# Changes to an antibody Fv against a Treponema denticola DUF3997 protein

The target is a DUF3997 domain-containing protein from Treponema denticola.

Target sequence: MSDYLNVSDIPPEVLMYQYDDNFIVAKQKPRRYKEFNYTYNEGYKYSKGLDSEYYWIIKKKEKKNFGPLEYSQFIRLCDEFYVPENLRLN

Starting Fv, numbered sequentially along each chain: VH: QVKLVESGGGVVQPGRSLRLSCEASGFPISRAWMHWVRQAPGKGLEWVAVILRSGSLKYYADSVKGRFTISRDNSKNTVFMQMDSLRAEDTAVYYCHRIRFSGDILSSYWGQGTLVTVSS VL: DIQMTQSPSTLSASVGDRVTITCRASQFIFDQLAWYQQKPGKAPKLLIYKASRLESGVPSRFSGSGSETHFTLTISSLQPDDVATYYCQEYLDAAGTFGQGTKVEIK

This is the structural model for those sequences.
């Protein structure tokens, strides 16, 4: 299988994404099947519940992902990682 | 060198207003997230507000929402906080705080604080 | 909002003792955690950022560890100059929430 993280490593539903040589960023809404608890992220829960949209950052060369993130957290990490402004999905 | 100087503190009665200023030098505030952090006498640090680099995104602690407004004037390199409907529990030293990453290095700068006392 | 729970509230130890302060986040904050030292009448001073990176000029007896939700500040051999209040702060969220603080004293 691939040694690289890519957009398919982000849980569905990926609503939009952008990328360059260093980063993949995405907006994601958790898929709700049956109101059963489900997890696509090994971190803690979706902090605003399953009806909210979340953001993801993949640092491609480091093979690290960050998510699910609330918008303010996403922008904070974009500043820290020097994610180009044109990738920031708004 | 980076320097933050707060001003505008004082003694006021409950229900009154004050406007705090934080004048920055050594960096343009338009490139930073600028925070207000307060500390009540004998208590811990409490985050109050932030204004992001664009100036259009602002966030507030629940305890001050609707009463406090953060703003800035880039031409004066100054961050403001308008504090309306002041309460006794707003009594604190108010710090201006800059936190910013430059690659792997964090820079953190604090002013020396300005005291706000709200009492009858 | 992210809640930061810091313990203990007060810690008393002898010079030379190993001192450990803990901080727990209510959600994943990755390594987006800083530790500050504050002495009375002064603004806080940054000790550690990114959970484990020592700020320039900070003595090597200070160290930080942890990731995700559990973080530790350690002073390997307590010195008189280390009497202060210590705070953790998450900086993942715009809010930048602080722990409640730990006052460190010498017996």
């Amino acid at each position: 299988m691939s040694d690289y993280l890519n957009v398919s490593d982000i849980p569905p539903e990926v609503l939009m994404y952008q990328y360059d040589d260093n980063f993949i960023v995405a907006k994601q809404k958790p898929r709700r099947y049956k109101e059963f608890n489900y997890t696509y992220n090994e971190g803690y829960k979706y902090s605003k519940g399953l009806d909210s949209e979340y953001y993801w950052i993949i640092k491609k060369k480091e093979k690290k992902n960050f998510g699910p993130l609330e918008y303010s957290q996403f922008i904070r990490l974009c500043d820290e990682f020097y994610v180009p402004e044109n990738l920031r999905l708004n | 060198q980076v320097k933050l100087v707060e001003s505008g503190g004082g003694v006021v009665q409950p229900g009154r207003s004050l406007r705090l200023s934080c004048e920055a030098s050594g960096f343009p505030i338009s490139r930073a997230w600028m925070h207000w952090v307060r500390q009540a006498p004998g208590k811990g640090l409490e985050w109050v507000a932030v204004i992001l680099r664009s100036g259009s995104l602002k966030y507030y602690a629940d305890s001050v929402k609707g009463r406090f407004t953060i703003s800035r004037d880039n031409s004066k390199n100054t961050v403001f906080m308008q504090m309306d409907s002041l309460r006794a529990e707003d009594t604190a030293v108010y710090y201006c705080h800059r936190i910013r990453f430059s690659g792997d290095i964090l820079s953190s700068y604090w002013g020396q604080g300005t005291l706000v006392t709200v009492s009858s | 909002d992210i809640q930061m729970t810091q313990s203990p509230s007060t810690l008393s130890a002898s010079v030379g003792d190993r001192v450990t302060i803990t901080c727990r986040a209510s959600q994943f904050i990755f390594d987006q955690l800083a530790w500050y030292q504050q002495k009375p009448g002064k603004a806080p001073k940054l000790l550690i950022y990114k959970a484990s990176r020592l700020e320039s000029g900070v003595p090597s007896r200070f160290s930080g560890s942890g990731s995700e939700t559990h973080f530790t500040l350690t002073i390997s051999s307590l010195q008189p100059d280390d009497v202060a209040t210590y705070y953790c702060q998450e900086y993942l969220d715009a809010a930048g929430t602080f722990g409640q603080g730990t006052k460190v004293e010498i017996k």

All structures and binding effects described here are computed predictions, and none was measured in an experiment.

1. The first variant makes the change L:Q32Y in CDR-L1 (L: and H: mark the light and heavy chains, and target residues have no prefix). The glutamine rests against L77 and hydrogen-bonds to E80 on the target's helix. Predicted affinity is lower than for the starting design, which remains the incumbent. The tyrosine cannot be placed reliably, so the cause is unclear.

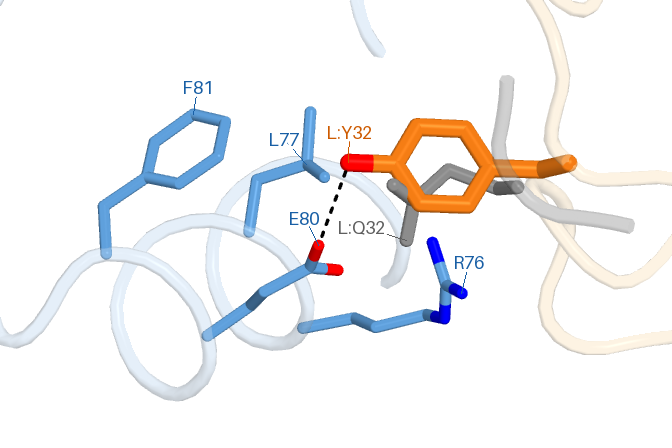
L:Q32Y beside R76, L77, E80 and F81, with the old side chain gray, the new one orange and the target's residues blue. In every panel, a dashed line is a polar contact in that particular model; the description keeps to bonds found in a majority of the models.

2. L:L92H replaces a CDR-L3 leucine that lies against Q73 and L77, one helical turn apart. The change is expected to hurt and is dropped. The histidine's contacts are uncertain, but a flat, polar ring may be a poor substitute for an aliphatic side chain next to L77.

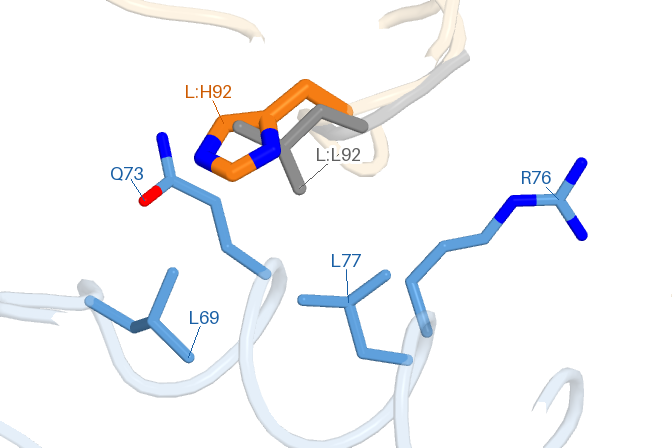
L:L92H superimposed on the incumbent's pose, with target residues L69, Q73, R76 and L77.

3. L:F30Y adds a hydroxyl to the CDR-L1 ring that touches F66 and L69. It is predicted to be tolerated, with essentially no difference, and the incumbent stays. The tyrosine keeps both contacts and hydrogen-bonds to the backbone of G67. That bond may only just repay the cost of taking the hydroxyl out of water.

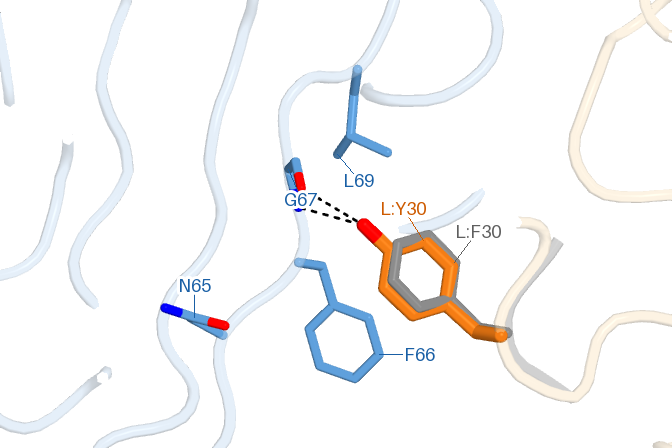
L:F30Y with target residues N65, F66, G67 and L69.

4. In CDR-H2, H:Y59W exchanges a tyrosine that leans on S72 for tryptophan. The modelled interface deteriorates, so the tyrosine is retained. No dependable geometry emerges, though the larger indole may be hard to fit near the start of the helix.

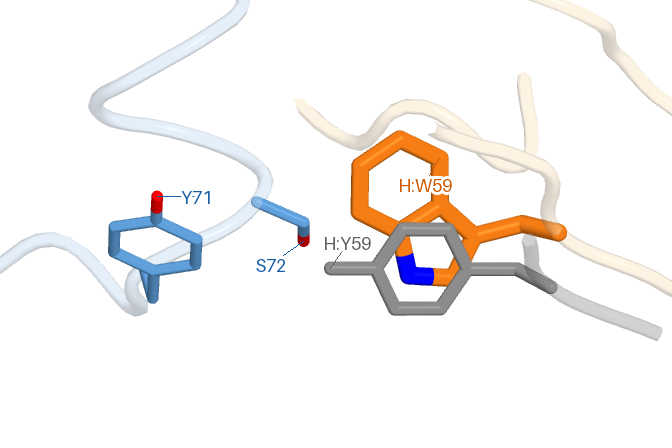
H:Y59W with target residues Y71 and S72.

5. This variant combines L:Q27L and L:K50Y. The glutamine in CDR-L1 only grazes S47, E70 and Q73, while the lysine in CDR-L2 forms a salt bridge with E80. The pair is predicted to be damaging, and neither change is kept. Losing a positive charge opposite E80 is a plausible cause, but the new contacts are unresolved and the two effects cannot be separated.

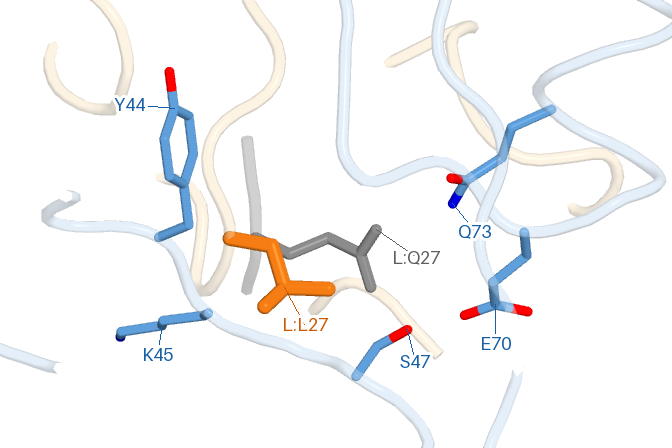
L:Q27L with target residues Y44, K45, S47, E70 and Q73.

6. L:Y91W enlarges a CDR-L3 aromatic residue that sits against R76 and hydrogen-bonds to it through its own backbone. Predicted affinity falls, and the incumbent stands. The model leaves the tryptophan's position in doubt. A backbone bond needs no particular side chain, but a bulkier ring could shift the loop that presents it.

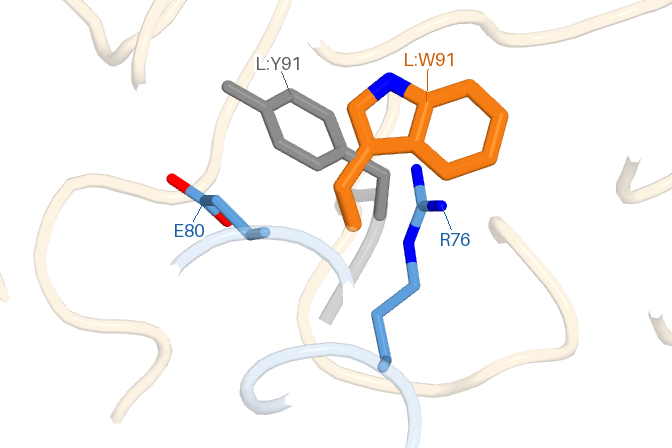
L:Y91W overlaid on the incumbent's pose, with target residues R76 and E80.

7. L:F30K puts a flexible, charged side chain where phenylalanine meets F66 and L69. This is expected to hurt binding and is set aside. Although the lysine has no trustworthy placement, the contrast with the tolerated tyrosine suggests that this hydrophobic patch prefers a ring.

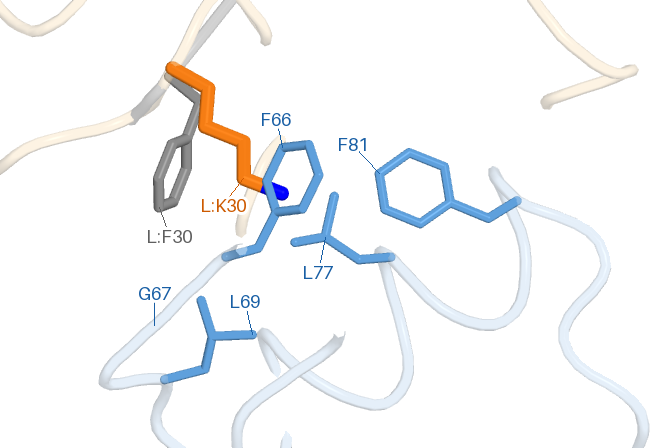
L:F30K laid onto the incumbent's pose, with target residues F66, G67, L69, L77 and F81.

8. H:S102T adds a methyl group to the CDR-H3 serine that hydrogen-bonds to Y82. The variant has lower predicted affinity and is discarded. Its structure is too uncertain to show why. Threonine still offers a hydroxyl, so branching close to the backbone may be the difficulty.

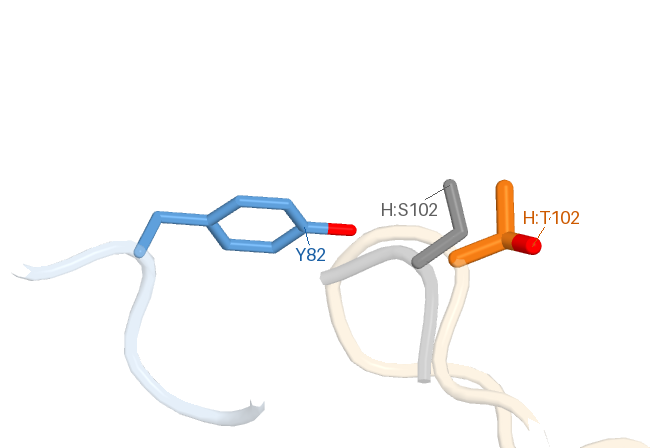
H:S102T with target residue Y82.

9. H:S102D and L:A95R are made together. The serine hydrogen-bonds to Y82, whereas the alanine in CDR-L3 has no consistent partner on the target. The combination is predicted to be advantageous and becomes the incumbent. H:D102 keeps a hydrogen bond to Y82, and L:R95 forms a salt bridge with E70. Elsewhere, H:W33 settles against D79, L:D93 gains a hydrogen bond to Q73, and L:A94 bonds backbone to backbone with S72. L:D31 also no longer sits close to the like charge of E80. The arginine may offset repulsion between L:D93 and E70, and the scattered gains suggest that the Fv sits a little differently, but neither change can be credited alone.

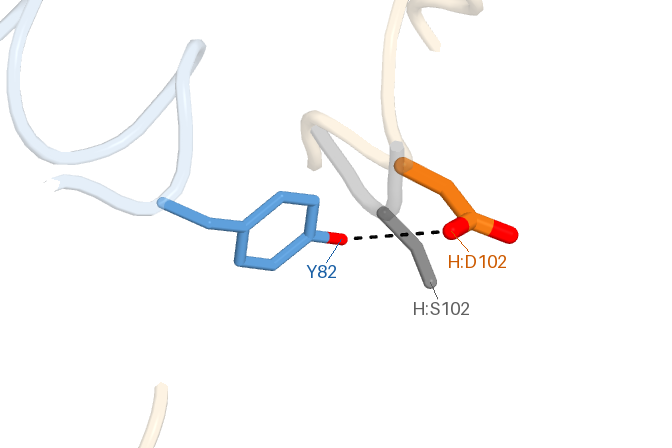
H:S102D with target residue Y82.

10. H:F101L removes a ring from CDR-H3. In the new incumbent, this phenylalanine lies against R76 and E80, and its backbone hydrogen-bonds to Y82. The modelled interface deteriorates sharply, so phenylalanine stays. The leucine's contacts cannot be read with confidence, but it probably lacks the broad, flat face needed to cover those two long side chains.

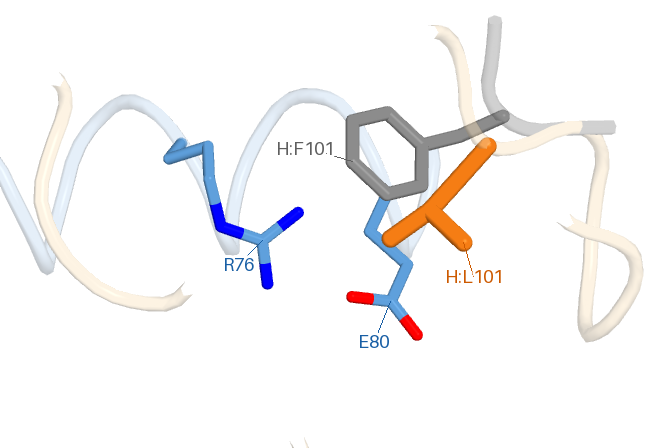
H:F101L superimposed on the incumbent's pose, with target residues R76 and E80.

11. L:Q32Y is now made on the design carrying H:D102 and L:R95, where the glutamine hydrogen-bonds to R76 and touches L77. Predicted affinity is higher, and the change is carried forward. The tyrosine lies across R76, L77 and E80 and hydrogen-bonds to E80, plausibly covering more of the helix while satisfying a polar group. The same change is predicted to be damaging in variant 1, so its value depends on the background. Perhaps the changes of variant 9 position the helix to receive the ring.

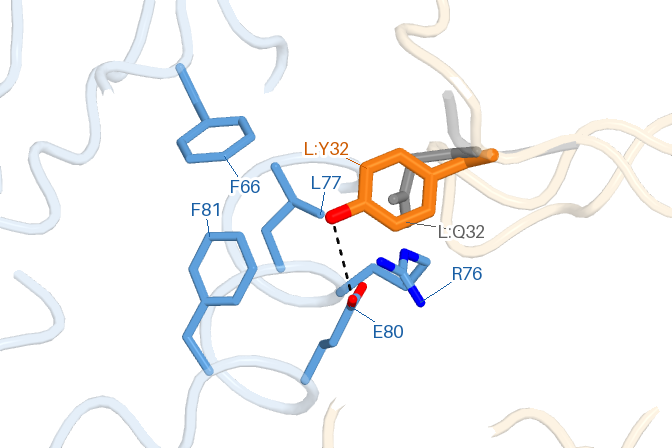
L:Q32Y with target residues F66, R76, L77, E80 and F81.

12. L:L92Q substitutes an amide for the leucine that contacts Q73 and L77 and now also hydrogen-bonds to R76 through its backbone. The change is predicted to be severely damaging and is not kept. No reliable arrangement is found for it. As with histidine, the likely cost is a loss of nonpolar fit against the helix.

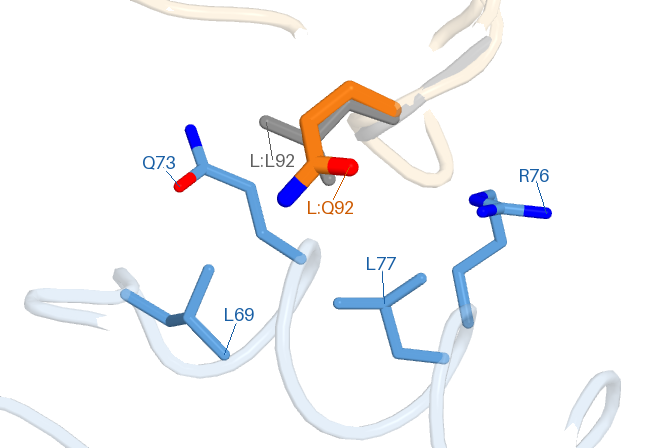
L:L92Q with target residues L69, Q73, R76 and L77.

13. L:Y91W and L:L92K alter neighbours in CDR-L3. Both original residues hydrogen-bond to R76 through their backbones, and the leucine also touches Q73 and L77. Predicted affinity is far lower, leaving the incumbent in place. The new contacts are unknown, and the loss cannot be apportioned. The tryptophan is already unfavourable by itself in variant 6, and the lysine would replace a hydrophobic contact with a positive charge near R76.

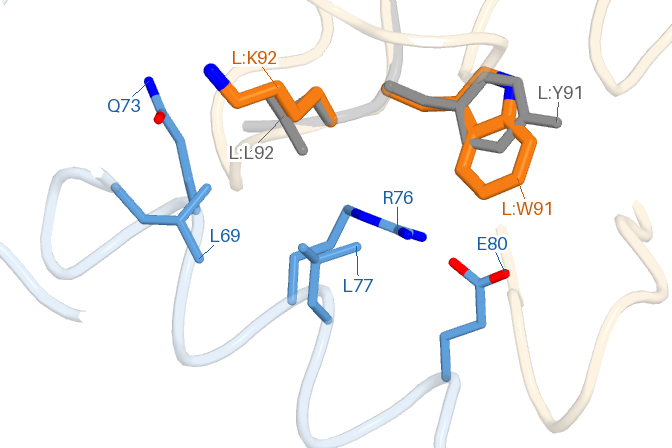
L:Y91W and L:L92K overlaid on the incumbent's pose, with target residues L69, Q73, R76, L77 and E80.

14. L:L92I swaps the same leucine, with its contacts to Q73, L77 and R76, for its isomer. This is expected to hurt greatly, and leucine is retained. The model gives no firm view of the isoleucine. Since size and hydrophobicity hardly differ, shape probably matters: moving the branch next to the backbone could spoil the fit or disturb the bond to R76.

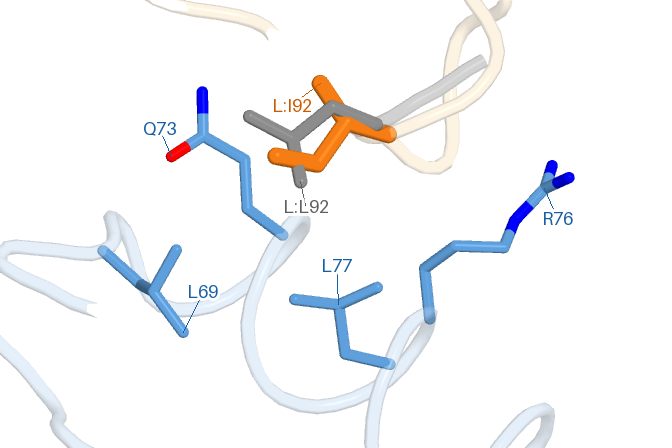
L:L92I with target residues L69, Q73, R76 and L77.

15. L:F30Y is made on the current incumbent, whose phenylalanine rests on F66. The modelled interface improves, and this variant takes over. The tyrosine keeps the F66 contact and hydrogen-bonds to the G67 backbone. Nearby, L:Q27 gains a hydrogen bond to Q73, while L:Y32 no longer lies against R76. The G67 bond also appears in variant 3 without benefit, so it is not a sufficient explanation. The intervening changes may let CDR-L1 make better use of it.

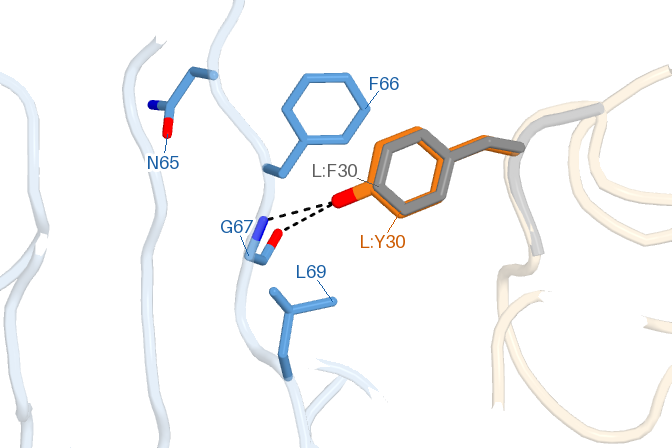
L:F30Y with target residues N65, F66, G67 and L69.

The best design overall is variant 15, which carries H:S102D, L:F30Y, L:Q32Y and L:A95R. Its predicted binding is far better than that of the starting design, and its interface is modelled with confidence.

Final Fv: VH: QVKLVESGGGVVQPGRSLRLSCEASGFPISRAWMHWVRQAPGKGLEWVAVILRSGSLKYYADSVKGRFTISRDNSKNTVFMQMDSLRAEDTAVYYCHRIRFDGDILSSYWGQGTLVTVSS VL: DIQMTQSPSTLSASVGDRVTITCRASQFIYDYLAWYQQKPGKAPKLLIYKASRLESGVPSRFSGSGSETHFTLTISSLQPDDVATYYCQEYLDARGTFGQGTKVEIK

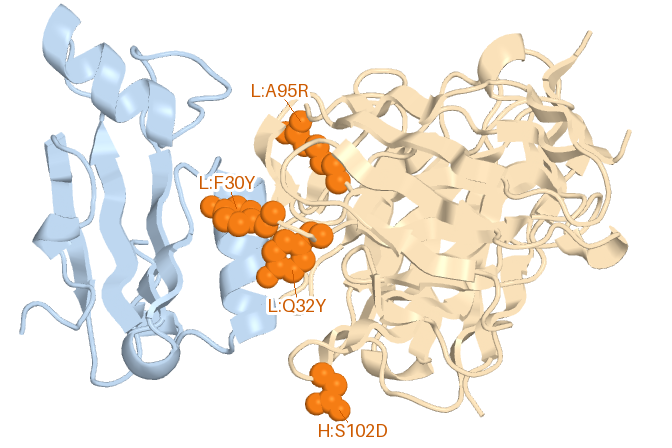
The whole final complex, with the target pale blue, the binder pale orange and the side chains that differ from the start as orange spheres.

The predictions favor a binder that covers the target's helix from S72 to E80 with aromatic side chains and well-placed hydrogen bonds. In the heavy chain, H:W33 lies against R76 and D79 and bonds to D79, H:F101 covers R76 and E80, H:L57 meets I75, and H:Y59 meets S72. CDR-L3 relies heavily on its backbone, with L:Y91 and L:L92 bonding to R76 and L:A94 to S72. The leucine at L:92 fits against Q73 and L77, and L:D93 bonds to S72 and Q73 despite remaining near the like charge of E70.

In CDR-L1, the predictions favor tyrosine at L:32 against L77 and E80, and at L:30 against F66 and the G67 backbone. Alongside them, L:Q27 bonds to E70 and Q73, and L:F28 touches K45. Both tyrosines show a predicted benefit only in designs that already carry H:D102 and L:R95. That pair is therefore worth keeping, although its bonds to Y82 and E70 are not among the final model's clear contacts.

The predictions argue against removing the ring at H:101 or L:30, enlarging H:Y59 or L:Y91 to tryptophan, placing threonine at H:102, and combining L:Q27L with L:K50Y. They also disfavor every replacement tried for L:L92, even isoleucine.